Scientist: The target is a universal stress protein from Bacteroidota, part of a family known for helping bacteria survive stress; the sequence may be one domain of it. The binder is a nanobody, numbered straight along its chain.
Target sequence: MKKVLIALDFDPSAQKIAETGFSFAQRMKAEVTLFHVLANPQHYKLTEHVTIMGFAGRLNTNEELSEKALEPQKISQLFLDKSKHYLGDNHIQTLIGDGDCSEAILKAANKIGAEVIVMGSHSRKWFENTTMGSVTEKVLQNTTIPVLIVPTKKQSKS
Starting nanobody: QVQLQESGGGLVQAGGSLRLSCAASGRTISDYNVGWFRQAPGKEREFVATVITLLDITVYADFVKGRFTLSRDNAKNMVYLQMNSLKPEDTAVYYCGAIPRGIFSEDAEYVAYWGQGTQVTVSS

A model of the two together, with the target as the first chain:
């Protein structure tokens, strides 16, 4: 069975990345693993103002998440579980990593035997001195696994 | 840097077939994911198909799956798009595009090198 790793950040770009990566994986008849690398706890405080997969503030309206929204591992798993249910495939796997983002992504991809890594990028014209995000650049420098880049525009901060 | 030249476009009746060719020079196509995009008048350039060179597989946009077949000939440095069962809505300028291998994207903004395009017109 072919396998695809979809690396998601806990921010508004996740929906486009997950939808694009999942659609691609279905065309390849591949298993999907949704993967998130734990971020600074402060990041999850800020996400209560951000729409993710049509869940504008919804993670924060769940009673279990009120004050617990500051527990990165719990909110990350809930984020991945909701993403899985939104995509509508019971075979989707979820996985959380930690540490350096690019290293965690590569280790996860190798562990599951992924044939494609799906990542987002805000970079335009990367061949004309416009750069991708540093995590994406480091993954590309250190892998032989093909990377599907999903272009995302920066969201407004509010 | 790679240079790309499309050919094989033309006028065809609905239900007909065309074969587009993309001749590459300057670099070998094995260093790239080479694919096809199209642009209808007043529309944005949209993904049609690409090879993923590192996996030796092809990926198609949902609207063209089953009707088009992408193939390549590394020895001749050529990429082809066989288009069958053509519909009037397939009318567009078709562009060959190359992305360095190791990356692929369905977004035209990530294409590093473009051909000049070839017109495909499908009459009803």
Where does it sit?

Colleague: On a largely apolar patch. The target offers Phe24, Arg27 and Met28 from a helix, Val116, Val147, Leu148 and Ile149 from strands, and Pro146 and Pro151 from loops, with Trp126 close by. The nanobody covers it with CDR2 and CDR3. Bear in mind that nobody has measured any of this: the structures and the binding outcomes are all computed.

Scientist: Start in CDR3, with phenylalanine 104 to methionine and tyrosine 110 to aspartate. Phe104 packs against target Phe24, Val116, Val147 and Leu148, and pairs backbone to backbone with Val147 and Ile149. Tyr110 hydrogen-bonds to Ser121 and the backbone of Ser123, and packs on Trp126, Met132, Ile149 and Pro151. Is the target bound less tightly?

Colleague: Yes, less tightly, by prediction, so the starting design remains the running best. The variant's pose is too uncertain to read new contacts. Aspartate probably hurts by putting a negative charge among apolar target residues.

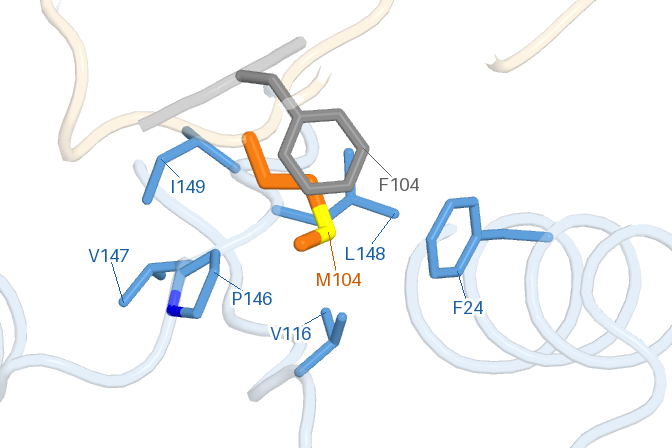
Phenylalanine 104 to methionine (old side chain gray, new one orange), laid onto the earlier design's pose, with target Phe24, Val116, Pro146, Val147, Leu148 and Ile149 in blue. Each close-up shows one of several predicted models, with close polar atoms joined by dashes; the description keeps to bonds found in a majority of the models.

Scientist: Next, leucine 55 to methionine in CDR2, with tyrosine 110 to glycine. Leu55 packs on target Glu115 and Pro146; Tyr110 has the contacts just described. I'm tempted to drop this variant. Do I miss a better binder?

Colleague: No, drop it; predicted binding declines, and the running best stands. Again the model settles on no clear pose. Glycine has no side chain, so it likely gives up everything the tyrosine ring and hydroxyl were doing.

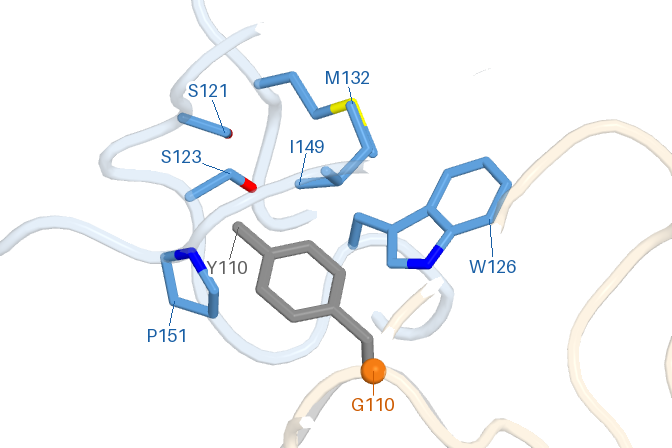
Tyrosine 110 to glycine, laid onto the earlier design's pose, with target Ser121, Ser123, Trp126, Met132, Ile149 and Pro151.

Scientist: A gentler pair: isoleucine 52 to valine in CDR2, where Ile52 packs on target Phe24 and Pro146, and tyrosine 110 to phenylalanine, which keeps the ring but not the hydroxyl. How does that compare with the running best?

Colleague: It probably underperforms it, so nothing is carried forward. The new contacts can't be placed reliably. Valine is smaller and phenylalanine can't make the hydroxyl's hydrogen bonds; either could be the cost, and this pair can't say which.

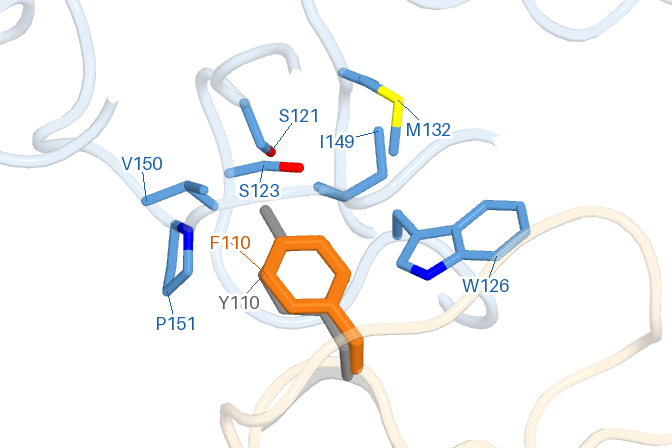
Tyrosine 110 to phenylalanine, with target Ser121, Ser123, Trp126, Met132, Ile149, Val150 and Pro151.

Scientist: Now two CDR3 swaps, isoleucine 103 to valine and glutamate 106 to aspartate. Ile103 packs on target Trp126, Leu140 and Ile149, and Glu106 forms a salt bridge with target Arg27. Hypothetically, better or worse?

Colleague: Worse, the model expects, and the running best is unchanged. No dependable pose shows what replaces those contacts. Aspartate keeps the charge but is shorter, so it may reach Arg27 less well.

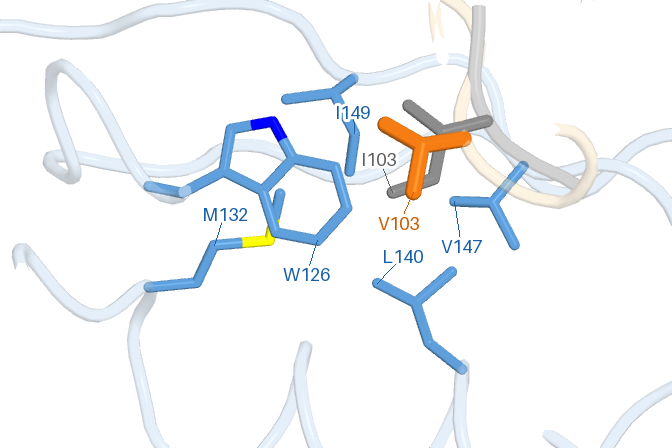
Isoleucine 103 to valine, laid onto the earlier design's pose, with target Trp126, Met132, Leu140, Val147 and Ile149.

Scientist: Rank this one against the running best: proline 100 to leucine, plus phenylalanine 104 to methionine again. Pro100, in CDR3, packs on target Trp126, and Phe104 sits on the strands as before.

Colleague: The running best is predicted to bind more strongly, and it stays. The variant's contacts are unresolved. Methionine 104 has now been in two losing pairs, perhaps because its flexible chain fills the space less well, though it hasn't been tried alone.

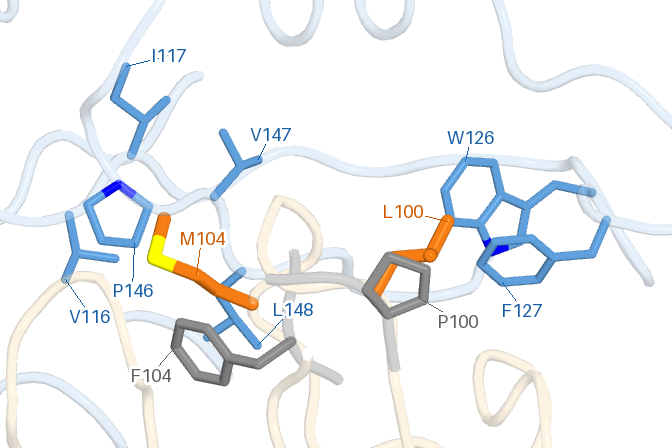
Phenylalanine 104 to methionine and proline 100 to leucine, laid onto the earlier design's pose, with target Val116, Ile117, Trp126, Phe127, Pro146, Val147 and Leu148.

Scientist: Leucine 55 to phenylalanine, with tyrosine 110 to isoleucine. Leu55 still touches target Glu115 and Pro146, and Tyr110 still has its hydrogen bonds and its packing around Trp126. Does binding weaken?

Colleague: Yes, it's predicted to weaken, and the running best holds. There's no trustworthy pose to inspect. Isoleucine is apolar but has no aromatic ring, which may matter beside Trp126 and Pro151.

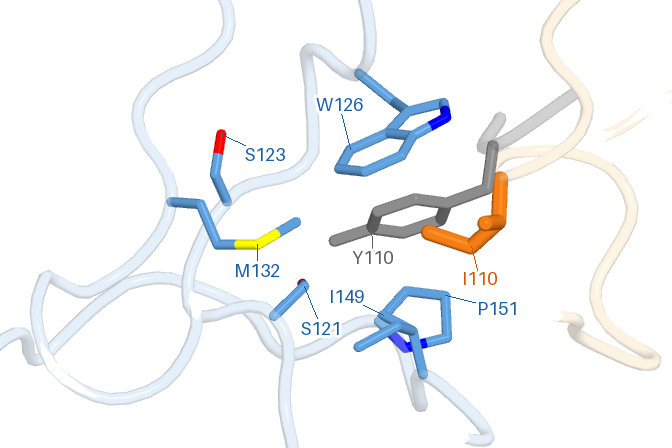
Tyrosine 110 to isoleucine, with target Ser121, Ser123, Trp126, Met132, Ile149 and Pro151.

Scientist: Four swaps together: isoleucine 57 to phenylalanine in CDR2, and in CDR3 glycine 102 to arginine, isoleucine 103 to valine and tyrosine 110 to phenylalanine. Ile57 packs on target Met28, and Gly102 pairs backbone to backbone with Val147; we've covered the other two. Should I drop it?

Colleague: No, keep it; it's predicted to bind far better, and it becomes the running best. Phe57, Arg102 and Val103 keep the old contacts. Phe110 loses the tyrosine's hydrogen bonds and the packing on Met132, but packs on Ser121, Arg124, Trp126, Ile149 and Pro151, and its backbone bonds to Trp126. The binder's Tyr113 also reaches Phe127. A purely apolar ring may suit this patch, but four swaps came together, so none earns the credit. Two of them, valine 103 and phenylalanine 110, had each been in a losing pair.

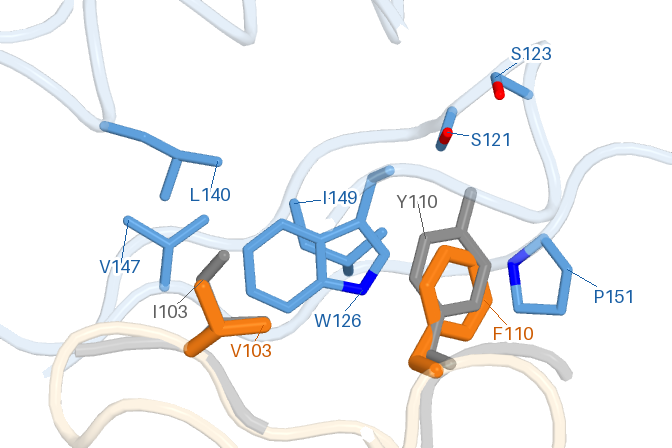
Tyrosine 110 to phenylalanine and isoleucine 103 to valine, with target Ser121, Ser123, Trp126, Leu140, Val147, Ile149 and Pro151.

Scientist: From there, phenylalanine 57 back to isoleucine, and arginine 102 to asparagine. Phe57 packs on target Met28; Arg102 holds the backbone pairing with Val147. How does it fare?

Colleague: It probably underperforms the running best, which stays. Ile57 still packs on Met28, and Asn102 keeps the pairing while its side chain adds a hydrogen bond to the backbone of Leu140. Phe110 regains Met132. Elsewhere, though, Val103 lets go of Trp126, and Ala112 and Tyr113 let go of Phe127. That lost apolar packing may outweigh the gains.

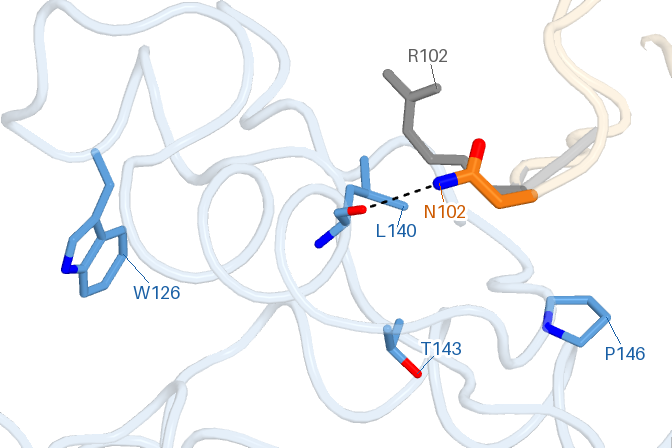
Arginine 102 to asparagine, with target Trp126, Leu140, Thr143 and Pro146.

Scientist: Phenylalanine 104 to leucine, and phenylalanine 110 to arginine. In the running best, Phe104 packs on target Phe24 and Leu148 and keeps its backbone pairing, while Phe110 has the contacts it gained. Better or worse?

Colleague: Much worse, by prediction; the running best is untouched. The pose is too unsure to describe. Arginine 110 would bring a positive charge to an apolar area that also holds the target's own Arg124, a likely problem.

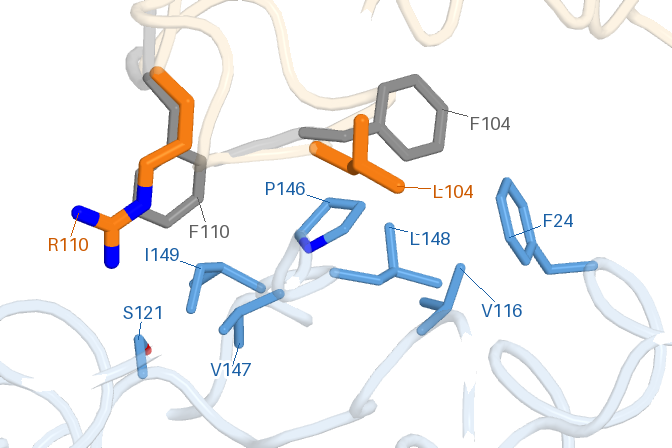
Phenylalanine 104 to leucine and phenylalanine 110 to arginine, with target Phe24, Val116, Ser121, Pro146, Val147, Leu148 and Ile149.

Scientist: Rank proline 100 to valine with glutamate 106 to glutamine. Pro100 now packs on both Trp126 and Phe127 of the target, and Glu106 still has its salt bridge to Arg27.

Colleague: The running best is predicted to be much the stronger, and it stays. Val100 keeps Phe127 but loses Trp126, and Gln106 only grazes Arg27. Val103's packing on Trp126, Phe110's backbone bond to Trp126 and Tyr113's packing on Phe127 go too. Glutamine is neutral, so it can't replace the salt bridge, which probably contributes.

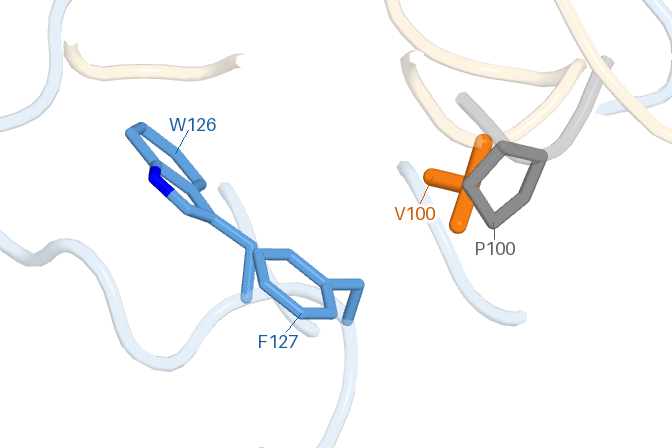
Proline 100 to valine, with target Trp126 and Phe127.

Scientist: Same region: proline 100 to aspartate, and phenylalanine 104 to isoleucine. Pro100 packs on target Trp126 and Phe127; Phe104 packs on Phe24 and Leu148 and pairs with Val147 and Ile149. Is the target held less tightly?

Colleague: No, more tightly, the prediction says, and this is the new running best. Asp100 has no lasting contact. Ile104 keeps the pairing and packs on Phe24, Val116, Pro146, Val147 and Leu148. Leu55 gains Val116, and Phe57 gains Phe24 and Arg27. The price is Ile52 on Pro146, Tyr60's backbone bond to Arg27 and Val103 on Trp126. Compact, apolar isoleucine seems to fit the strands, though the pair doesn't isolate it.

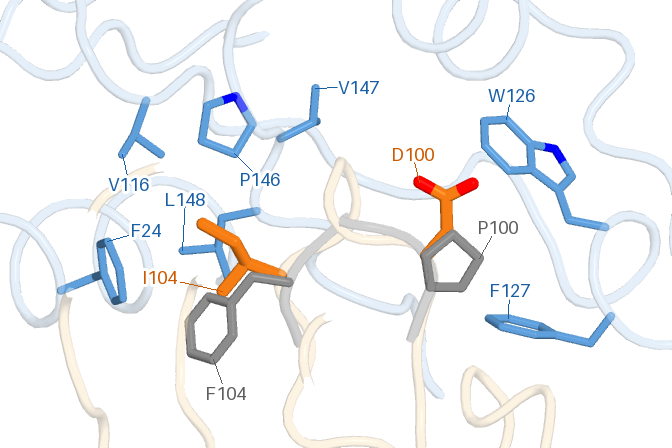
Phenylalanine 104 to isoleucine and proline 100 to aspartate, with target Phe24, Val116, Trp126, Phe127, Pro146, Val147 and Leu148.

Scientist: Valine 59 to tyrosine in CDR2, and glutamate 106 to phenylalanine. Val59 only brushes target Phe24 and Arg27, and Glu106 no longer has a steady contact. Would dropping this lose a better binder?

Colleague: Yes, keep it; it's predicted to bind better and takes over as the running best. Tyr59 packs on Phe24 and Arg27, and Phe106 on Phe24 and Leu148. Tyr60's backbone bond to Arg27 returns, Asp107 packs on Pro151 and Phe110 on Ser121. Phe57 and Ile104 give up Phe24, and Ile104 also gives up Val116. Two aromatic rings probably cover the apolar surface better, but their shares can't be separated here.

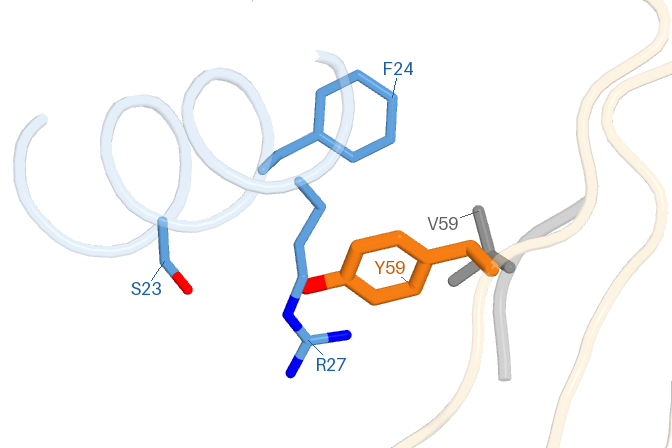
Valine 59 to tyrosine, with target Ser23, Phe24 and Arg27.

Scientist: Then phenylalanine 57 to leucine, with tyrosine 59 back to valine. Phe57 packs on target Met28, and Tyr59 on Phe24 and Arg27. How does that compare?

Colleague: It probably matches the running best, so it isn't carried forward. Leu57 and Val59 make only light contact. Tyr60's backbone bond to Arg27 and Phe106's packing on Leu148 disappear, while Leu55 gains Phe24 and Ile104 gains Phe24 and Val116. Those apolar gains may offset the losses.

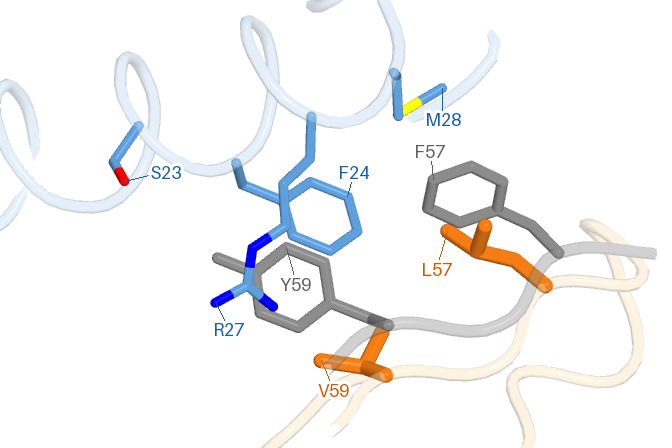
Tyrosine 59 to valine and phenylalanine 57 to leucine, with target Ser23, Phe24, Arg27 and Met28.

Scientist: More drastic: tyrosine 59 to glycine, with serine 105 to leucine. Tyr59 packs as before, and Ser105, in CDR3, barely meets target Leu148 and Ile149. Better or worse?

Colleague: Neither, by prediction; the running best stays. Gly59 touches nothing steadily, and Leu105 just skims Ile149. Phe57 picks up Phe24, Ile104 picks up Val116 and Glu109 picks up Pro151. Neighboring side chains may be making up for the missing ring.

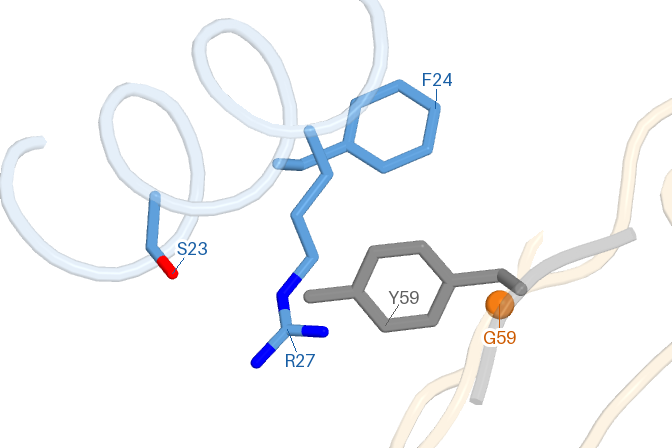
Tyrosine 59 to glycine, with target Ser23, Phe24 and Arg27.

Scientist: Last, tyrosine 59 to phenylalanine, with glutamate 109 to glycine. Tyr59 has the same two contacts, and Glu109 has no steady one. Which binds more strongly?

Colleague: Neither; they look equivalent in the predictions, and the running best is kept. Phe59 still packs on Phe24 and Arg27, and Gly109 lightly touches Trp126. Ile104 gains Phe24 while Phe110 loses Ser121. The tyrosine's hydroxyl is probably not essential.

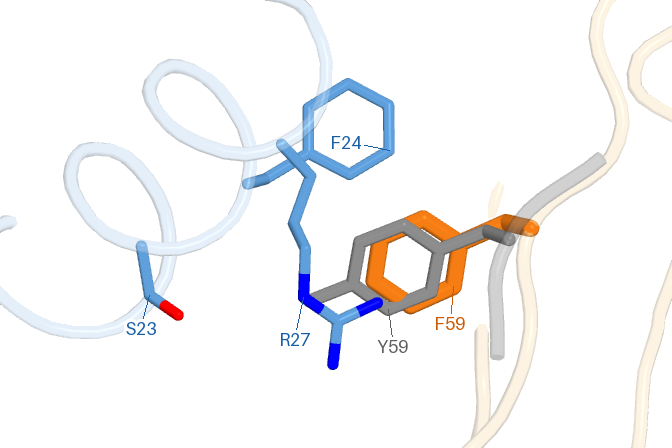
Tyrosine 59 to phenylalanine, with target Ser23, Phe24 and Arg27.

Scientist: So which design finishes on top?

Colleague: The variant that brought in tyrosine 59 and phenylalanine 106, predicted to bind far better than the start.
Final design: QVQLQESGGGLVQAGGSLRLSCAASGRTISDYNVGWFRQAPGKEREFVATVITLLDFTYYADFVKGRFTLSRDNAKNMVYLQMNSLKPEDTAVYYCGAIDRRVISFDAEFVAYWGQGTQVTVSS

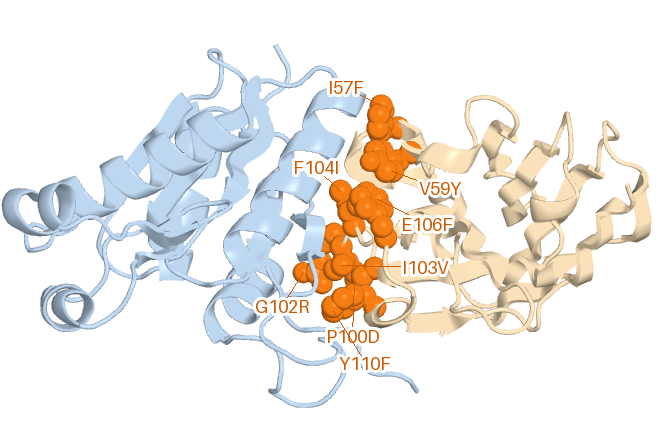
The whole final complex, target pale blue and binder pale orange, with the side chains that differ from the start as orange spheres.

Scientist: What does this target want from a binder, then?

Colleague: Above all, the predictions favor apolar side chains across the strands and the helix. At 104, isoleucine sits in the best design, while methionine and leucine appear only in losing pairs; whichever residue is there, the backbone pairing with Val147 and Ile149 is worth preserving. At 110, they favor an aromatic, phenylalanine in the best design. Aspartate, glycine, isoleucine and arginine all came in weaker variants, arginine's much weaker, though always with a partner swap.

Around Arg27, the binder's Asp62 keeps a salt bridge from start to finish. Position 106 either pairs with Arg27 as glutamate or, in the final setting, packs on Phe24 and Leu148 as phenylalanine; aspartate and glutamine did neither convincingly.

In CDR2, Leu55 gathers apolar contacts, and both of its replacements lost in company. Position 57 wants something apolar, but phenylalanine's edge over leucine or isoleucine is unproven. Position 59 is tolerant: tyrosine, phenylalanine, valine and even glycine come out level in the final setting, which hints that phenylalanine 106 mattered more in that last gain.

Position 100 needn't touch the target at all, since aspartate serves there in the best design. Arginine suits 102, where its side chain ends up bonding to the backbone of Leu140, but no variant tests it alone. What to avoid is charge or empty space at 110, and trusting any single swap that was only seen alongside others.